Designing an antibody against a UPF0033 domain

A lone tryptophan sits on a helix of our target, a UPF0033 domain-containing protein from Actinomycetes. Around it lies a mostly helical site, with a band of hydrophobic side chains and several charged ones. Our binder is an antibody Fv, numbered sequentially along each chain rather than by an antibody convention. Every structure here is a prediction, and every verdict on binding is computed from those structures, not measured.

Here is the target: MGGRRAVTTVDARGLRCPAPVIRLARAAADAPPGTELTVLATDPAAVHDVPAWARMRGHEMVSATEQDGVHSLTVRTHA

And here is the starting design: VH: EVQLVESGGGLVKPGGSLKLSCAASGFTSDDDYVSWVRQTPEKRLEWVAMIDHEGDPPYYPDSVKGRFTISRDNAKNTLYLQMSSLRSEDTAMYYCARAFMSIVLAYWGQGTLVTVSS VL: DIQMTQSPASQSASLGESVTITCLASQTNEDFIAWYQQKPGKSPQLLIYADDLLADGVPSRFSGSGSGTKFSFKISSLQAEDFVSYYCQQFDGSSITFGGGTKLEIK

Co-folded model of the target and the binder:
Amino acid sequence: MGGRRAVTTVDARGLRCPAPVIRLARAAADAPPGTELTVLATDPAAVHDVPAWARMRGHEMVSATEQDGVHSLTVRTHA
Amino acid sequence: EVQLVESGGGLVKPGGSLKLSCAASGFTSDDDYVSWVRQTPEKRLEWVAMIDHEGDPPYYPDSVKGRFTISRDNAKNTLYLQMSSLRSEDTAMYYCARAFMSIVLAYWGQGTLVTVSS
Amino acid sequence: DIQMTQSPASQSASLGESVTITCLASQTNEDFIAWYQQKPGKSPQLLIYADDLLADGVPSRFSGSGSGTKFSFKISSLQAEDFVSYYCQQFDGSSITFGGGTKLEIK
Repeated sequence: MGGRRAVTTVDARGLRCPAPVIRLARAAADAPPGTELTVLATDPAAVHDVPAWARMRGHEMVSATEQDGVHSLTVRTHA
Repeated sequence: EVQLVESGGGLVKPGGSLKLSCAASGFTSDDDYVSWVRQTPEKRLEWVAMIDHEGDPPYYPDSVKGRFTISRDNAKNTLYLQMSSLRSEDTAMYYCARAFMSIVLAYWGQGTLVTVSS
Repeated sequence: DIQMTQSPASQSASLGESVTITCLASQTNEDFIAWYQQKPGKSPQLLIYADDLLADGVPSRFSGSGSGTKFSFKISSLQAEDFVSYYCQQFDGSSITFGGGTKLEIK
């Protein structure tokens, strides 16, 4: 059994733009480089806000999925 | 790397029209909100138009609603502001700005001057 | 629209001092405040977003704080290049509103 990567999940369901990406940005500010963070959002604007924020900060988009109206957007932090 | 260059400003009489352009390079225009912001001679900053990445109905303040129209041409990576029924209070430096997170104006052009005078 | 009242309109200070600029919103909302610097003859530049997050390359002597209707922007240990103009900005879901600006002058 391989090692499990720790993923911090930021819950922003029910919050309107721009609160989901702000919560993610605050979590990323406290995280070491290489940390994977996932934000959960129901406002569809997050689908565009999170990648745009990641580009500005030099973070990597890892994944963007949706299930039952909940967007799961995962980034990996850089220095 | 990211550049925004406004053009189309000039001197115009009250009641006249102008079309401003903003050419963008160095990023994808499809993912960002784009805004026009003006700075009056008194140095006040005033937002005058905003359009999202989808081209959904643009937003305008009451002071310009019905007179200004923002549009974008993603194939040319260019933003436009069509201004009509211009008034002396529309005199300002007009900036285009690109927003991320819907509201953070992270990238600004250098501006184009519009003077509305008899 | 939410009205933003920025104070003071101007402020004199000496090198090495600290200053605080305030923005008051006319009503509470859950949106955040951004702060911009504008040098003479230049466009505004983003310093702080989401109340207290520094933009890339912004020195740590700049800071932001606040909640509800009152937001503050502080410059510690003033440098010569800091004696320029500053603006706050918020978004209420449909419109962008700026404070009236603060001109910082060397004493």

That tryptophan is Trp53. In the starting model, heavy-chain CDR-H3 reaches it and the target's Pro18, Val21, Ile22, Ala52 and Met56. Light-chain CDR-L2 offers aspartates to the target's Arg26 and Arg57, while heavy-chain Asp31 pairs with Arg55. Each mutant is made from the current lead, the best design so far, and compared with it.

We begin with heavy-chain F100V, in CDR-H3, where the phenylalanine rests against the target's Ala52 and Met56. Once this substitution is introduced, the binder becomes a tighter one in the prediction, and we have a new lead. Valine keeps both partners, so the contacts alone do not explain the gain. Perhaps a compact side chain fits more easily against this helix.

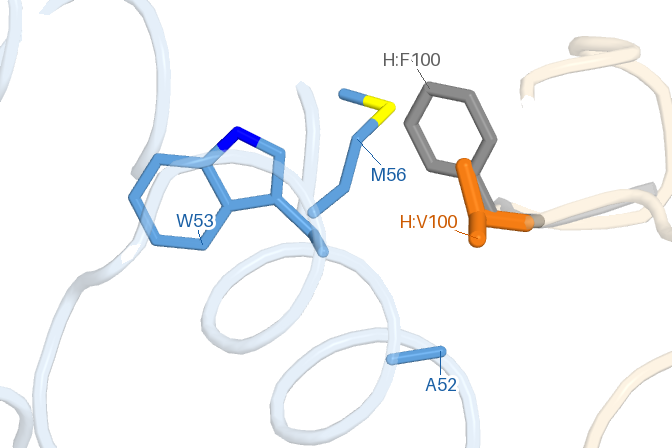
Heavy-chain F100V, with the old side chain in gray, the new one in orange, and the target's Ala52, Trp53 and Met56 in blue. These views use one predicted model apiece and draw its polar contacts as dashes; the description keeps to bonds found in a majority of the models.

Next is light-chain A50I, in CDR-L2. The alanine touches the target's Ile22, and its backbone hydrogen-bonds to Arg26. Once the substitution is made, the binder is expected to grip more loosely than the current lead, so alanine stays. Isoleucine preserves both interactions, but heavy-chain Met101 loses touch with Ile22, which suggests that the extra bulk disturbs the packing nearby.

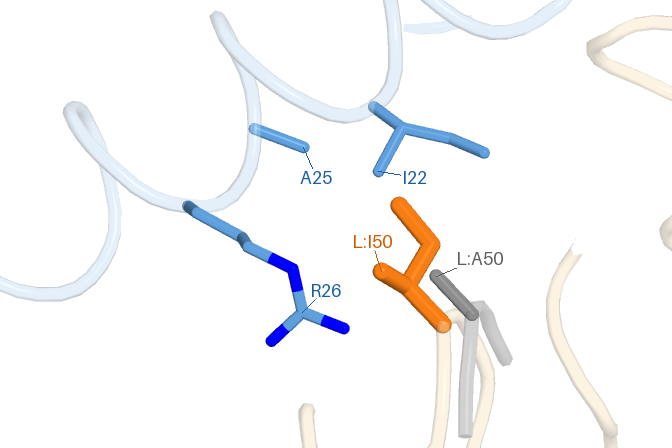
Light-chain A50I with the target's Ile22, Ala25 and Arg26.

Further along that loop is light-chain L54V, where the leucine only grazes the target's Arg57. What this does to predicted binding is leave it about as it is, and the lead stands. Valine is just as peripheral. Light-chain Asp51 loses its salt bridge to Arg26, apparently at little cost.

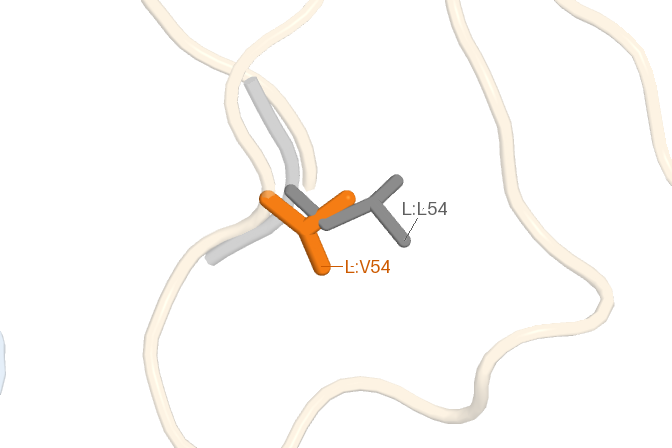
Light-chain L54V, with no target residue near enough to be drawn.

Heavy-chain F27L alters a CDR-H1 residue that has no lasting contact with the target. This mutant is predicted to bind about as well as the current lead, so we keep phenylalanine. Leucine finds no steady partner either, and exchanging hydrophobic residues away from the contact surface probably changes little.

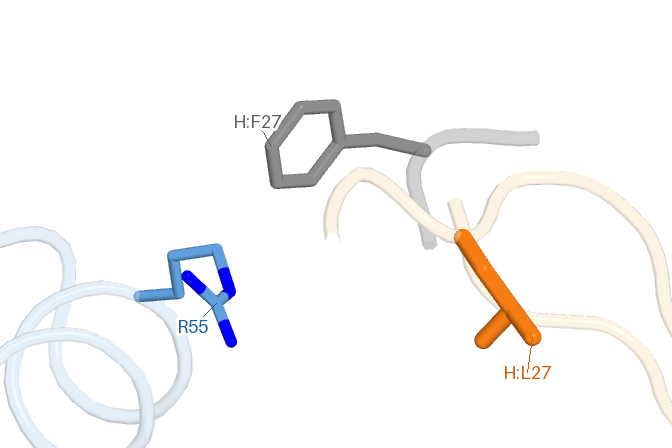
Heavy-chain F27L with the target's Arg55.

In the same loop we try heavy-chain D31Q. In the current lead, this aspartate lies against the target's His48 and hydrogen-bonds to it. With glutamine introduced, the modelled binder becomes neither tighter nor weaker, and aspartate remains. The amide makes the same contacts, so His48 seems content with a polar partner, charged or not.

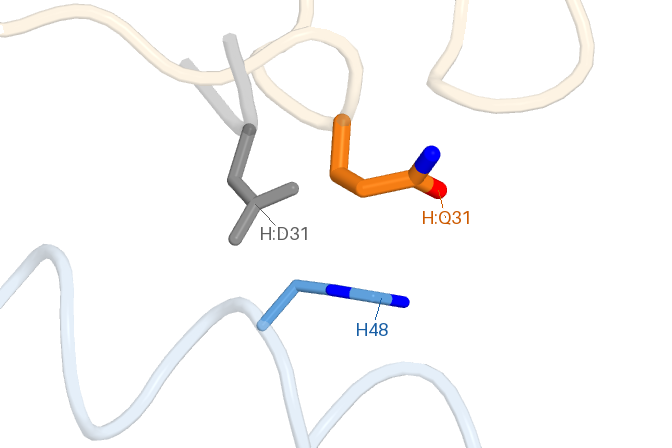
Heavy-chain D31Q with the target's His48.

Now consider light-chain Y49F, in the framework just before CDR-L2. The tyrosine lies against the target's Trp53, Met56 and Arg57, and hydrogen-bonds to Trp53. Once this substitution is made, the binder is predicted to hold on far more loosely, and we set it aside. The model no longer settles on a reliable pose, so we cannot read new contacts from it. Since only the hydroxyl is removed, its hydrogen bonding is probably important in placing the antibody.

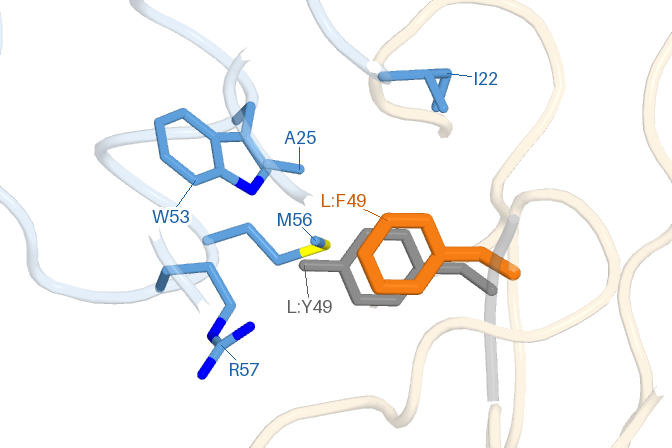
Light-chain Y49F with the target's Ile22, Ala25, Trp53, Met56 and Arg57.

Light-chain F32L takes us to CDR-L1, where the ring covers the target's Pro18 and Ile22. The computed effect is to leave binding roughly unchanged, and phenylalanine stays. Leucine covers the same residues, suggesting that a nonaromatic hydrophobic side chain can do this job. Again the salt bridge from light-chain Asp51 to Arg26 disappears with no evident penalty.

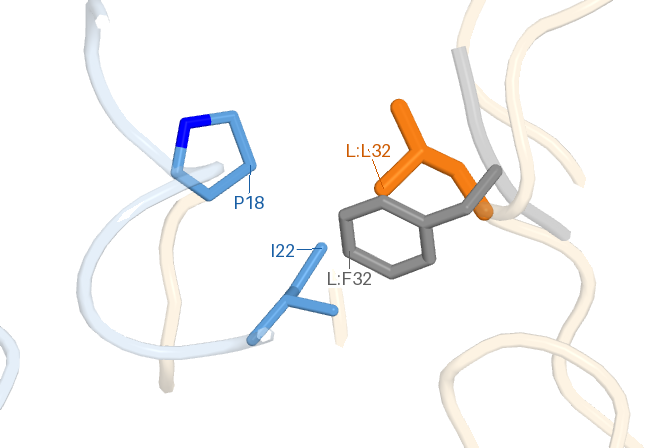
Light-chain F32L with the target's Pro18 and Ile22.

Back in CDR-L2 we have light-chain A55M, at an alanine that just brushes the target's Arg57. The prediction puts this mutant ahead of the current lead, and we carry it forward. The new methionine settles against the target's Met56. A longer, flexible side chain plausibly buries hydrophobic surface that alanine cannot reach.

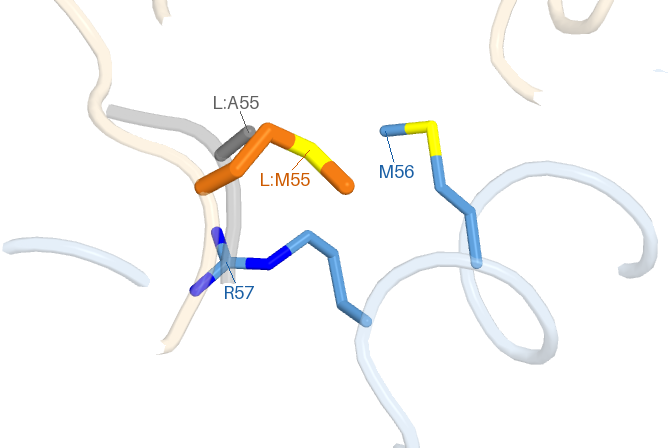
Light-chain A55M with the target's Met56 and Arg57.

With light-chain Y49W we return to the framework tyrosine, which in this lead hydrogen-bonds to the target's Trp53 and Arg57 and lies against both, along with Met56. Once tryptophan is introduced, the binder becomes far weaker in the prediction, so tyrosine stays. The indole touches Ala25, Trp53 and Met56, but both hydrogen bonds are gone. Heavy-chain Met101 picks up the target's Asp49 and Met56, while heavy-chain Val100 loses Trp53. A larger ring seems to shift the packing without replacing what the hydroxyl provides.

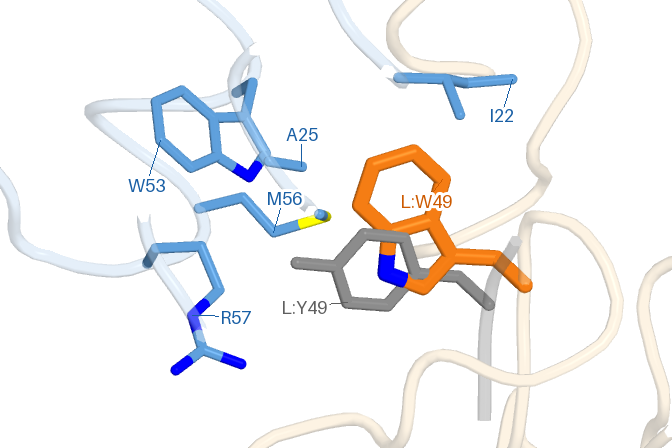
Light-chain Y49W with the target's Ile22, Ala25, Trp53, Met56 and Arg57.

Heavy-chain I103Y changes a CDR-H3 residue that sits on the target's Pro18. With this substitution made, the binder is expected to grip more tightly, and the mutant takes over as lead. Tyrosine stays on Pro18, and heavy-chain Ser29 gains a hydrogen bond to the target's Arg55. Aromatic rings often stack well on proline, which may be the benefit here, though the distant hydrogen bond could also contribute.

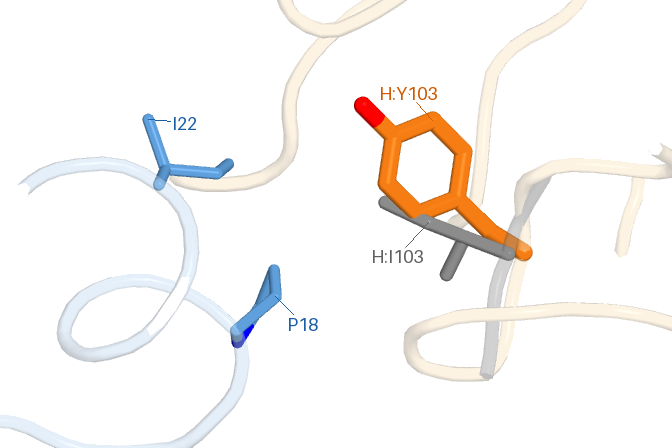
Heavy-chain I103Y with the target's Pro18 and Ile22.

At the same position, heavy-chain Y103W replaces the tyrosine now resting on the target's Pro18. What this does to modelled binding is weaken it, and we keep tyrosine. Tryptophan still touches Pro18, so the contacts offer no clear explanation. Its double ring may be too broad to sit as comfortably.

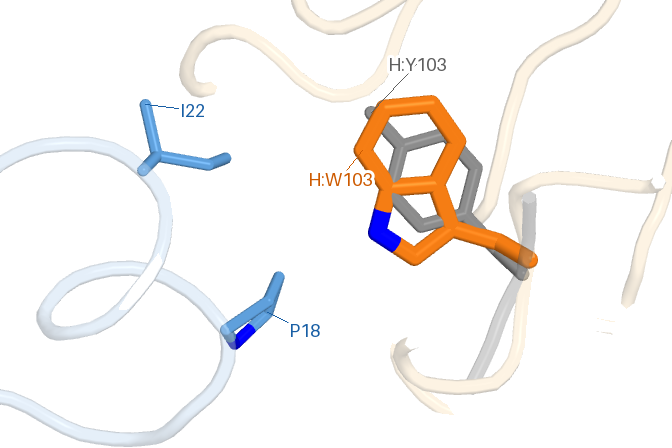
Heavy-chain Y103W with the target's Pro18 and Ile22.

Light-chain F32Y adds a hydroxyl to the ring lying over the target's Pro18 and Ile22. Predicted binding comes out about level with that of the current lead, which we retain. Tyrosine keeps both contacts and adds none. Taken with leucine, this suggests that the position needs hydrophobic cover but is relaxed about its shape.

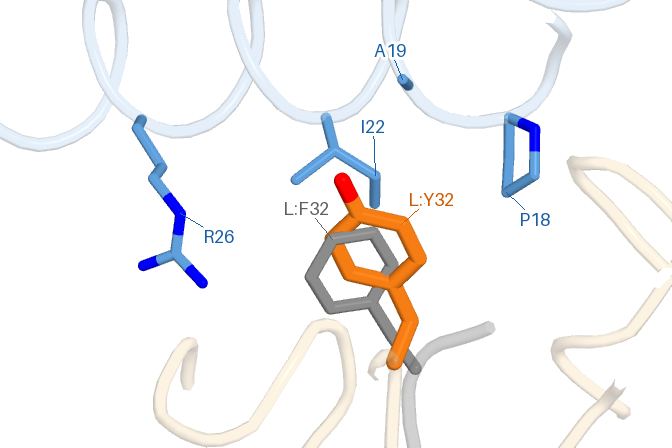
Light-chain F32Y with the target's Pro18, Ala19, Ile22 and Arg26.

Light-chain Y49A removes both the ring that meets the target's Trp53, Met56 and Arg57 and the hydroxyl that bonds to Trp53 and Arg57. Once it is introduced, the predicted binder becomes much weaker, and the lead is unchanged. No trustworthy pose emerges. Phenylalanine, tryptophan and alanine all fall well short, so this site appears to need a hydroxyl held just where tyrosine holds it.

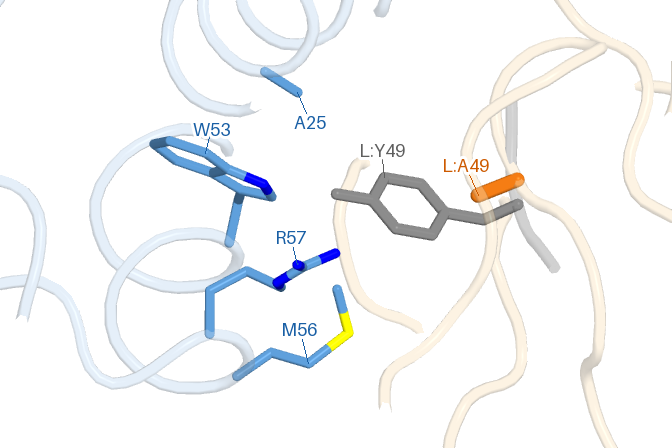
Light-chain Y49A with the target's Ala25, Trp53, Met56 and Arg57.

We turn to heavy-chain M101A, in CDR-H3, where methionine presses against the target's Val21 and Trp53. Once this substitution is made, the binder is predicted to grip more tightly, and it becomes our lead. Alanine gives up those partners and touches the target's Asp49. Meanwhile, light-chain Phe32 gains contact with Ala19, and light-chain Phe91 with Pro18. One reading is that removing bulk lets the light chain settle closer to the target.

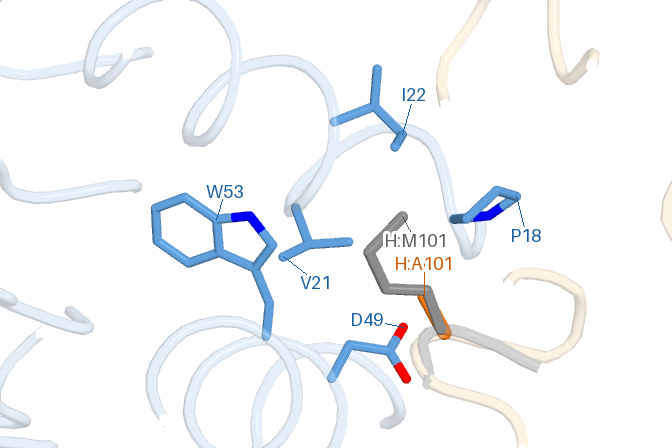
Heavy-chain M101A with the target's Pro18, Val21, Ile22, Asp49 and Trp53.

Heavy-chain D32E lengthens a CDR-H1 side chain that forms a salt bridge with the target's Arg55. Its effect is to leave computed binding essentially as it is, so aspartate stays. Glutamate makes the same bridge, presumably because the flexible arginine can meet a carboxylate at either length.

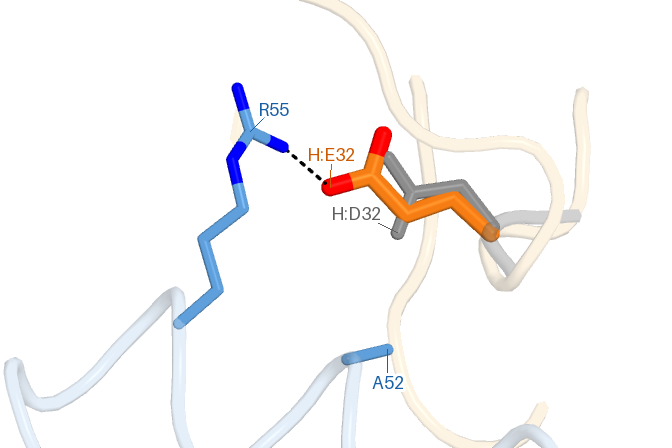
Heavy-chain D32E with the target's Ala52 and Arg55.

Heavy-chain Y103Q puts an amide in place of a ring that now spans the target's Pro18 and Ile22. This mutant is expected to bind far less well than the current lead, and tyrosine stays. Glutamine leaves both residues and only skims the target's Asp49. On the heavy chain, Ala101 gains the target's Val21 and Trp53, and Ser102 gains Pro18. But heavy-chain Asp31 loses its hydrogen bond to His48, Val100 loses Trp53, and Val104 loses Met56. A flexible polar side chain probably covers this hydrophobic patch poorly, letting the loop shift.

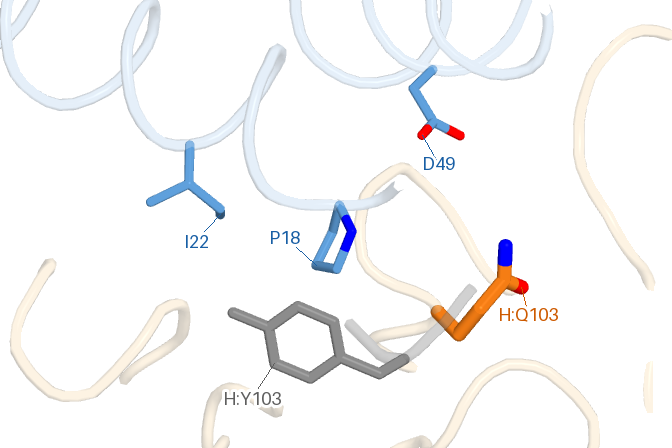
Heavy-chain Y103Q with the target's Pro18, Ile22 and Asp49.

The best design overall therefore carries heavy-chain F100V, M101A and I103Y, together with light-chain A55M. It is predicted to bind far better than the starting design, and its interface is modelled with confidence.

Here is its sequence: VH: EVQLVESGGGLVKPGGSLKLSCAASGFTSDDDYVSWVRQTPEKRLEWVAMIDHEGDPPYYPDSVKGRFTISRDNAKNTLYLQMSSLRSEDTAMYYCARAVASYVLAYWGQGTLVTVSS VL: DIQMTQSPASQSASLGESVTITCLASQTNEDFIAWYQQKPGKSPQLLIYADDLLMDGVPSRFSGSGSGTKFSFKISSLQAEDFVSYYCQQFDGSSITFGGGTKLEIK

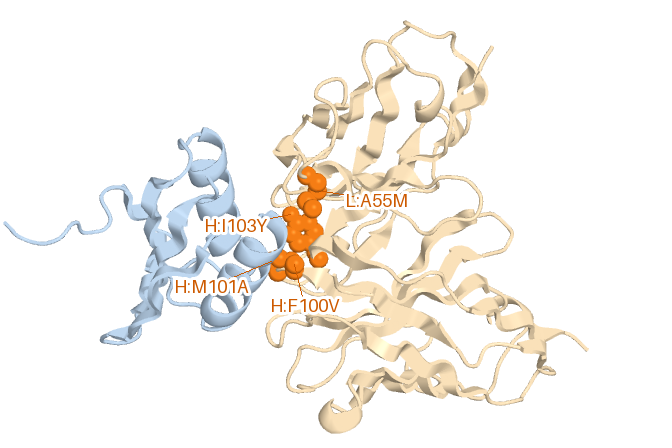
The whole final complex, with the target in pale blue, the binder in pale orange, and the side chains that differ from the start as orange spheres.

So what does this target want? Above all, the predictions favor tyrosine at light-chain position 49, packed against the target's Trp53 and Met56 and hydrogen-bonded to Trp53 and Arg57. Around it, they favor methionine at light-chain 55 to reach Met56, and compact residues where the fit seems close: valine at heavy-chain 100, and alanine at heavy-chain 101 and light-chain 50. Over the target's Pro18 and Ile22, they prefer tyrosine at heavy-chain 103, while light-chain 32 accepts phenylalanine, leucine or tyrosine.

The polar contacts that were tested look more forgiving. Heavy-chain 31 can meet the target's His48 with aspartate or glutamine, and either acid at heavy-chain 32 pairs with Arg55. Light-chain Asp52 and Asp56 bridge to Arg26 and Arg57, although no mutant tests their worth. The predictions argue against replacing light-chain Tyr49, restoring bulk at heavy-chain 100 or 101, enlarging light-chain 50, and trading the tyrosine over Pro18 for a broader ring or a polar amide.